# Nanobody variants against a Lactococcus PTS EIIB component

The target is the EIIB component of a PTS system transporter from Lactococcus.

Target sequence: MLQIGLFCTTSLSGTILIGLLKEKIKDFEKEIKVMSFPLSEVLMVGKDCDCILLSPQARFNYQKIKKEFSDEKLIMIPAEDFVSDDVSRIAEAIKAKLK

Starting nanobody, numbered sequentially along the chain: QVQLQESGGGLVQPGGSLRLSCAASGTTVGENFMGWYRQAPGKERELVASIFHNGRIAYAESVEGRFTISRDNVKNTLYLQMNSLKPEDTAMYYCRDAYTNSWGQGTQVTVSS

This is the structural model for those sequences.
């Protein structure tokens, strides 16, 4: 079972994105759990995630976050994808990281 | 439907101990990220302890060495043992299941002489 953490500043947008992502990745060969957390928790919680999704607001903290985690785990979500009802690009990025 | 019910809060003197419990239904504690959060008056809610499905545990620096998170997968219950309590630990404590994004109602912990 693989753990994906979405770290964002707003819980409502994160909830919608989580629901869309779950549908797009349900066919992956391993069970994936997608969860959301406040961005402030990334350094504590991200250690136990297989993939770390960062909302666009994380760009202000990205260099600090990158020091703690390898690029292999990190996906910075572009603003246009974060607010889109089409999460295909995010889902493909996730699948690429989990191969 | 997911329900999380916290208990075990109360009034305790500095240096004292409390054990919080979070009984879960509609979700499986042992299969999810489970966390204890706290919110002091006028402050934002903060994660103080977490346990992943694989048993990995993390603590906030402010409680490390004093608090212990654990779970009983048979009883489907999450625990927080709080030792060496300080006035700064005074807060409403919440149990959270991050997989379902579910929260309990909270249990009050007050540390005062």
């Amino acid at each position: 079972m693989l753990q994906i953490g979405l770290f964002c500043t707003t819980s409502l947008s994160g909830t919608i994105l989580i629901g869309l992502l779950k549908e797009k990745i349900k066919d992956f060969e391993k069970e994936i759990k997608v969860m959301s957390f406040p961005l402030s928790e990334v350094l504590m919680v991200g250690k136990d995630c297989d993939c770390i999704l960062l909302s666009p607001q994380a760009r202000f903290n990205y260099q600090k976050i990158k020091k703690e985690f390898s690029d292999e785990k990190l996906i910075m979500i572009p603003a246009e994808d974060f607010v889109s009802d089409d999460v295909s690009r995010i889902a493909e990025a996730i699948k690429a990281k989990l191969k | 439907q997911v329900q999380l019910q916290e208990s075990g809060g109360g009034l305790v003197q500095p240096g004292g101990s409390l054990r919080l419990s979070c009984a879960a239904s509609g979700t499986t504690v042992g299969e999810n990220f489970m966390g204890w959060y706290r919110q002091a008056p006028g402050k934002e809610r903060e994660l103080v302890a977490s346990i992943f499905h694989n048993g990995r545990i993390a603590y906030a620096e402010s409680v490390e060495g004093r608090f212990t998170i654990s779970r009983d997968n048979v009883k489907n219950t999450l625990y927080l043992q709080m030792n060496s309590l300080k006035p700064e630990d005074t807060a409403m404590y919440y149990c959270r299941d991050a997989y379902t994004n579910s929260w309990g109602q909270g249990t009050q912990v007050t540390v005062s002489s």

All structures and effects on binding described here are computational predictions, not measurements.

## Aromatic side chains across the CDRs

In this binder, F33->G with F52->Y is predicted to reduce binding. In the starting design, binder F33 (CDR1) rests on target M35, F37 and V45, and binder F52 (CDR2) on target Q3, V45 and D48. The variant cannot be placed reliably, so its contacts are unknown. Glycine plausibly leaves the hydrophobic patch uncovered, although the added hydroxyl at 52 may also matter.

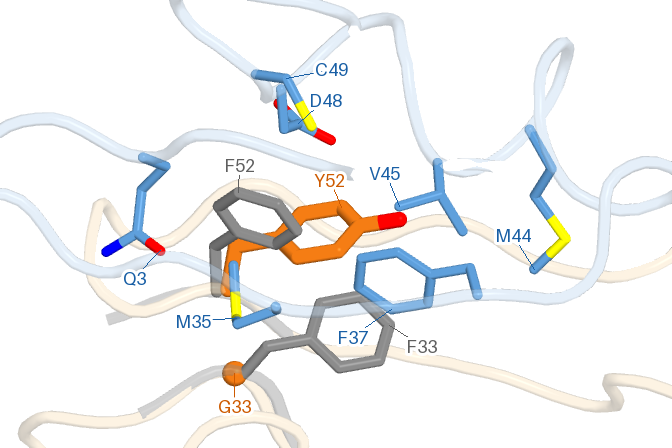
F33->G and F52->Y laid onto the earlier pose near target M35, F37, V45 and D48, with old side chains gray, new ones orange and target residues blue. Here and below, any dashes link polar atoms that lie close in one sampled model; the text follows the consensus of the predictions, so the two can differ.

The variant combining F33->I, F52->Y and R96->L is predicted to bind worse than the incumbent, still the starting design. Isoleucine keeps position 33 hydrophobic, but leucine cannot reproduce the hydrogen bond from binder R96 (CDR3) to the backbone of target S36. The pose is again uncertain, and the three effects cannot be separated.

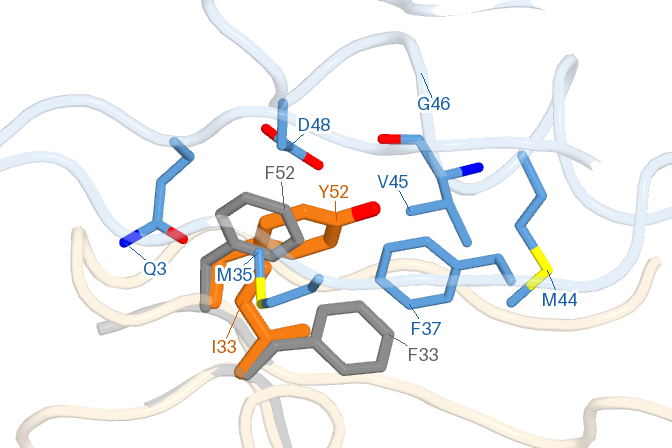
F33->I and F52->Y laid onto the earlier pose near target M35, F37, V45 and D48.

The computed effect of Y59->L, R96->I and Y99->W on binding is unfavorable. Binder Y59 (CDR2) only grazes target M44, while binder Y99 (CDR3) lies against target K33 and M35. No dependable pose emerges. Losing the arginine's hydrogen bond is one possible cause, and the bulkier ring at 99 is another.

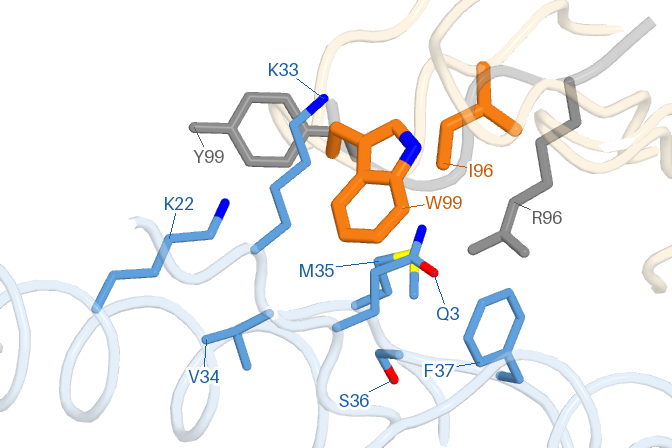
R96->I and Y99->W near target K33, M35, S36 and F37.

## The CDR2 loop and its surroundings

With N54->G, the binder is predicted to hold the target more tightly, and this variant becomes the incumbent. Neither residue at this CDR2 position makes a lasting target contact, but the interface shifts. Binder F33 reaches target D48. Binder R56, already in a salt bridge with D48, gains packing against target K47 and a hydrogen bond to the backbone of target M44. Binder E31 and N32 lose their hydrogen bonds to target K33, and binder F52 leaves target V45. Glycine permits backbone angles that other residues disfavor, which may let the loop settle differently.

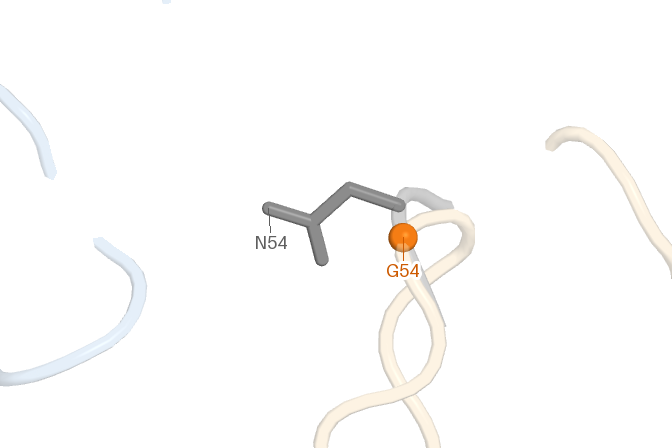
N54->G, with no target residue close enough to be drawn.

Introduced into the incumbent, Y59->R and R96->Y severely impair predicted binding. A charge replaces the ring at the edge of target M44, and a rigid ring replaces the flexible side chain that reaches the backbone of target S36. Without a credible pose, either could be responsible.

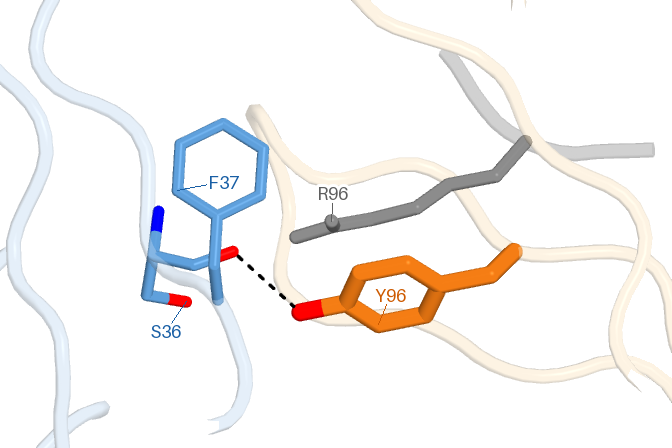
R96->Y near target S36 and F37.

The pair F52->E and R56->F is likely a large setback. In the incumbent, both binder positions touch target D48. The new pose is unresolved, but the chemistry suggests a reason: phenylalanine cannot form the salt bridge, and glutamate would bring a negative charge close to the aspartate.

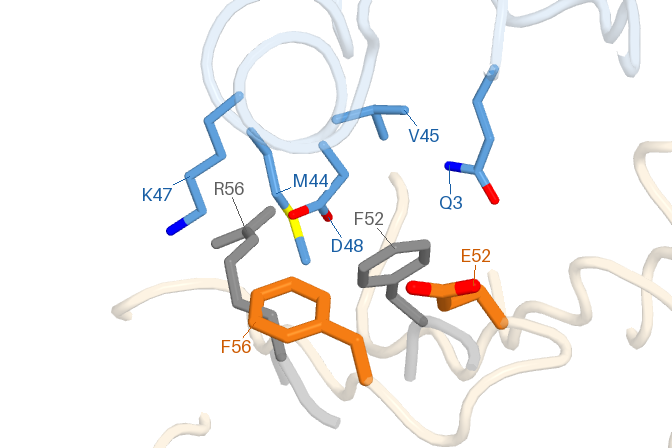
F52->E and R56->F near target Q3, M44, K47 and D48.

In this binder, R56->K with Y99->K sharply reduces predicted binding, and no reliable pose is found. Lysine keeps the charge at 56 but lacks the guanidinium group that lets arginine bond to several partners. Binder Y99 in the incumbent covers target M1, Q3, K33 and M35 and hydrogen-bonds to Q3. A lysine there would offer less packing surface and could repel K33.

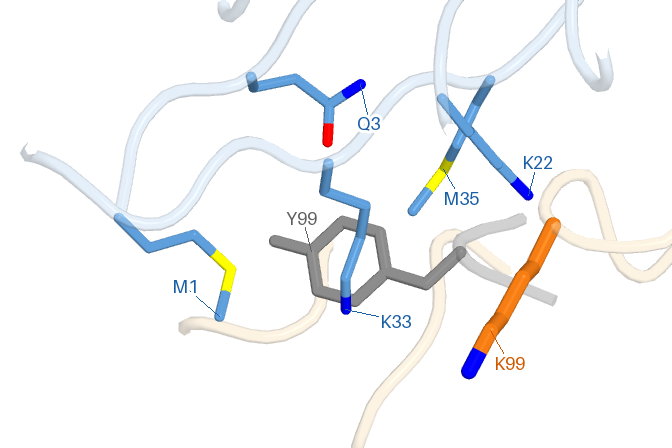
Y99->K near target M1, Q3, K33 and M35.

## CDR1, CDR2 and the surface around target D48

The G30->D variant is predicted to bind worse than the incumbent. This CDR1 position has no persistent target contact with either residue. However, binder F33 loses its packing on target M35 and D48, and binder R56 its packing on target K47. The effect appears indirect, perhaps through loop shape.

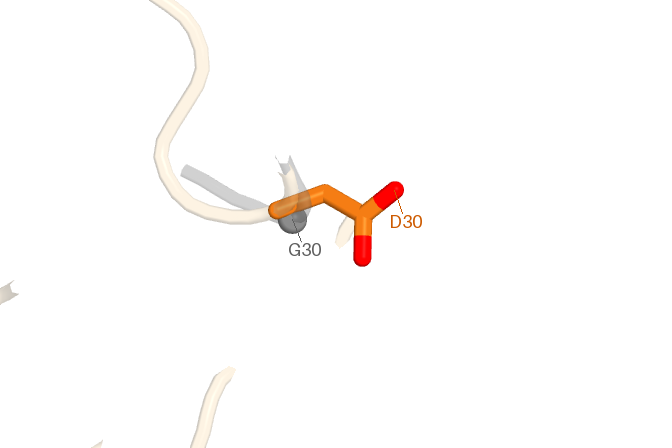
G30->D, with no target residue near enough to show.

The modelled effect of R56->N on binding is unfavorable. Asparagine still touches and hydrogen-bonds to target D48, but the salt bridge, the bond to the M44 backbone and the packing on K47 disappear. Binder F52 regains target V45, while binder F33 leaves target D48 and binder Y99 leaves target M1. This single mutation suggests that a short, neutral side chain cannot replace arginine's reach and charge.

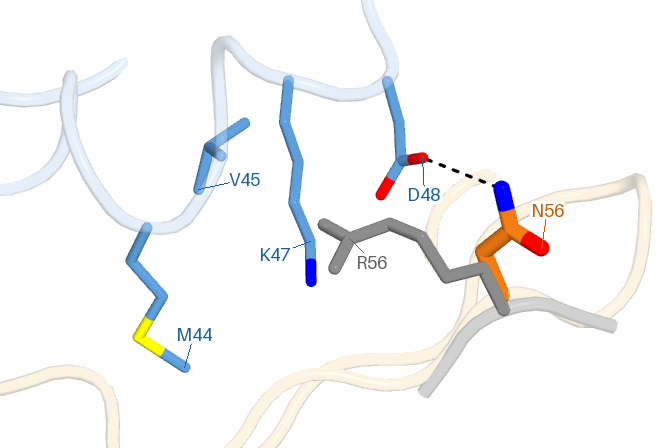
R56->N near target M44, K47 and D48.

With F33->L, F52->G and I57->T, the binder is predicted to bind far more tightly, and all three pass into the new incumbent. Binder L33 keeps the phenylalanine's contacts with target M35, V45 and D48 and adds F37. Binder G52 gives up target Q3 and only brushes D48, while position 57 in CDR2 has no stable contact before or after. Binder N32 recovers its hydrogen bond to target K33, R56 loses packing on target D48, and Y99 loses target M1 and its bond to Q3. Removing two bulky rings may let the surfaces fit more closely, but no single mutation can be credited.

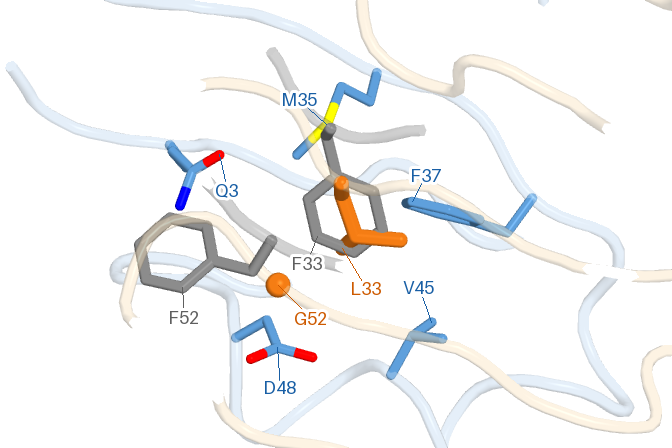
F33->L and F52->G near target Q3, M35, F37, V45 and D48.

Added to the incumbent, G30->D and Y59->F improve predicted binding, and both are carried forward. Binder D30 makes no lasting contact, and F59 skims target M44 as the tyrosine did. Binder Y99 regains target M1 and its packing and hydrogen bond with Q3. Binder N32 loses its bond to target K33, and L33 leaves target V45. The mutated residues' own contacts do not explain the gain. G30->D was unfavorable alone in an earlier background, so either its effect depends on context or Y59->F outweighs it.

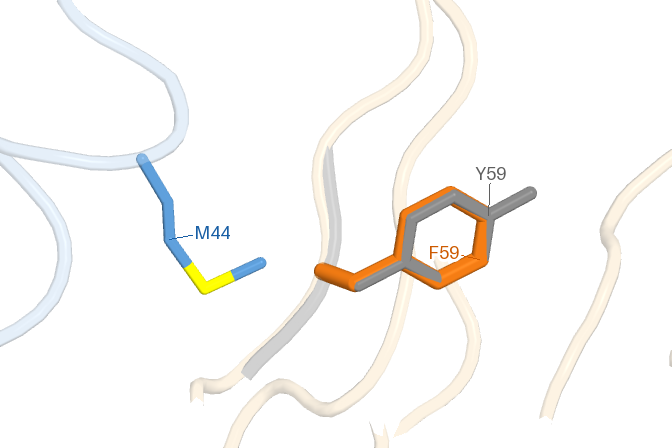
Y59->F beside target M44.

## Polar contacts with target S36 and D48

F59->R together with R96->N is likely a major setback. Binder R59 stays at the margin of target M44, but N96 makes no steady contact, so the bond to the target S36 backbone is gone. In CDR3, binder A98 also loses target M35 and Y99 loses target M1, although N32 and L33 recover target K33 and V45, respectively. Asparagine is probably too short to reach S36, but a cost from R59 cannot be excluded.

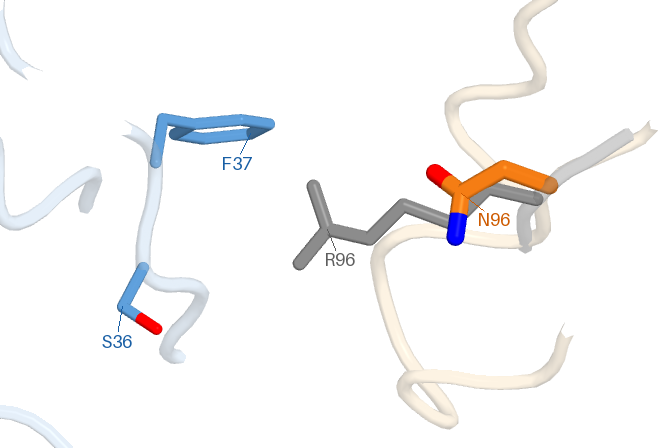
R96->N near target S36 and F37.

In this binder, S50->D with R56->S greatly reduces predicted binding. Binder S50 (CDR2) lightly touches target M44 and V45, whereas D50 puts a negative charge near target D48. Binder S56 hydrogen-bonds to D48 but loses the salt bridge, the bond to the M44 backbone and the packing on K47 and D48. Binder Y99 also leaves target M1. Trading attraction to D48 for repulsion probably outweighs any relief from removing arginine's charge beside target K47.

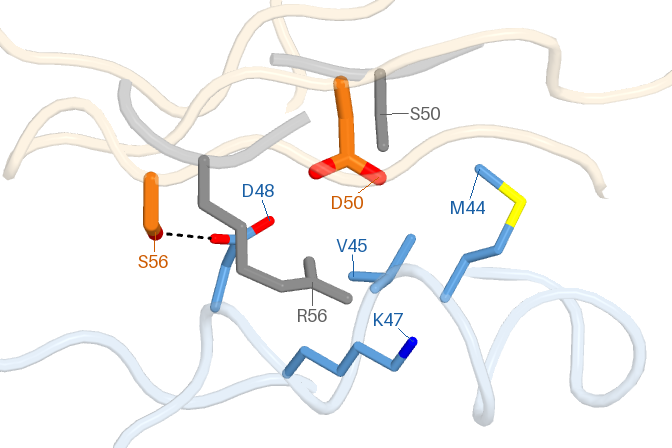
S50->D and R56->S near target M44, V45, K47 and D48.

## The surface around target M35

The L33->I and R96->Y variant is predicted to bind far worse than the incumbent, and it has no trustworthy pose. Binder L33 sits on target M35, F37 and D48, where isoleucine's branching nearer the backbone may fit poorly. Replacing the arginine that bonds to target S36 could equally account for the result.

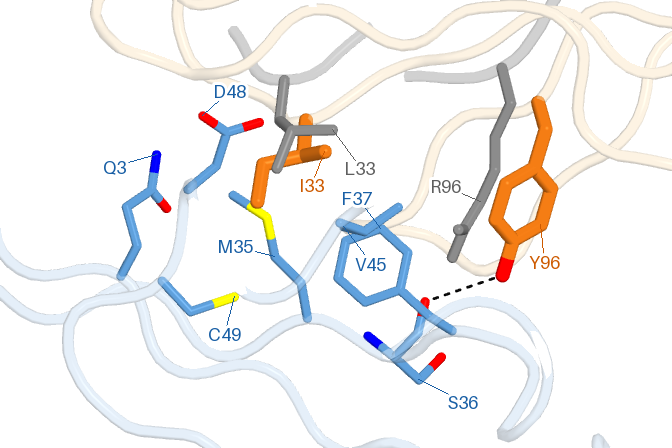
L33->I and R96->Y near target M35, S36, F37 and D48.

The computed effect of L33->F, R96->M and A98->V is strongly unfavorable. Binder L33 and A98 both rest on target M35 and F37, so enlarging both may crowd that patch. Methionine is long but cannot donate arginine's hydrogen bond. With the pose undetermined, these explanations remain tentative, particularly since earlier incumbents accommodate F33.

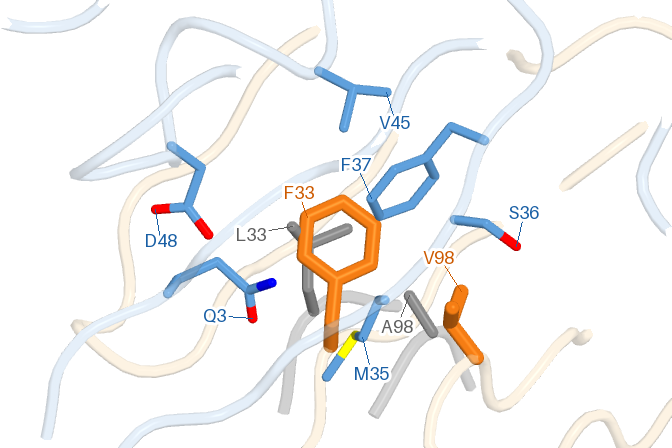
L33->F and A98->V near target M35, F37, V45 and D48.

With S50->V and Y99->F, the binder is predicted to bind about as well as the incumbent, which is retained. Binder V50 makes only slight contact with target M44. Binder F99 keeps the packing on target M1, Q3, K33 and M35 but loses the hydrogen bond to Q3. The ring therefore seems to matter more than its hydroxyl, unless the two mutations offset each other.

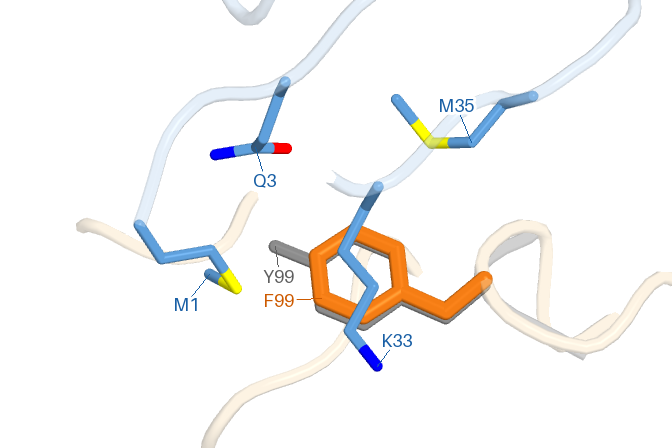
Y99->F near target M1, Q3, K33 and M35.

## The interface as a whole

The best design overall carries G30->D, F33->L, F52->G, N54->G, I57->T and Y59->F. It is predicted to bind far better than the starting nanobody, with a confidently modelled interface.

Final sequence: QVQLQESGGGLVQPGGSLRLSCAASGTTVDENLMGWYRQAPGKERELVASIGHGGRTAFAESVEGRFTISRDNVKNTLYLQMNSLKPEDTAMYYCRDAYTNSWGQGTQVTVSS

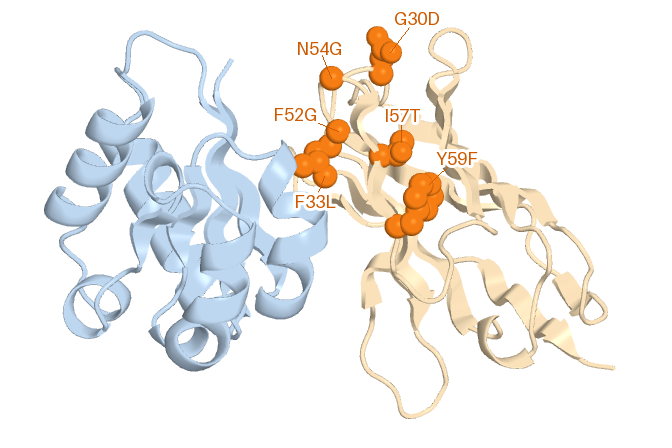
The final complex, with the target pale blue, the binder pale orange and side chains that differ from the start as orange spheres.

The predictions favor modestly sized hydrophobic residues over target M35 and F37, supplied by binder L33 and A98. They also favor an aromatic ring at 99 across target M1, Q3, K33 and M35, where phenylalanine appears to serve as well as tyrosine. Several contacts persist from the start but are untested: framework Y37 hydrogen-bonds to target E41, framework L47 packs against E41 and M44, binder A58 meets M44, and binder H53 meets M1.

Two binder arginines appear to anchor this surface. R56 pairs with target D48 and bonds to the M44 backbone, and R96 bonds to the target S36 backbone. Every variant replacing either is predicted to bind worse, although only position 56 is tested alone. In CDR2, the predictions favor glycine at 54 and, in combination with L33 and T57, at 52.

The changes to avoid are loss of either arginine and acidic residues facing target D48, such as D50 or E52. Glycine or isoleucine at 33, tyrosine at 52, leucine or arginine at 59, and lysine or tryptophan at 99 also occur only in variants with weaker predicted binding, though always alongside other mutations.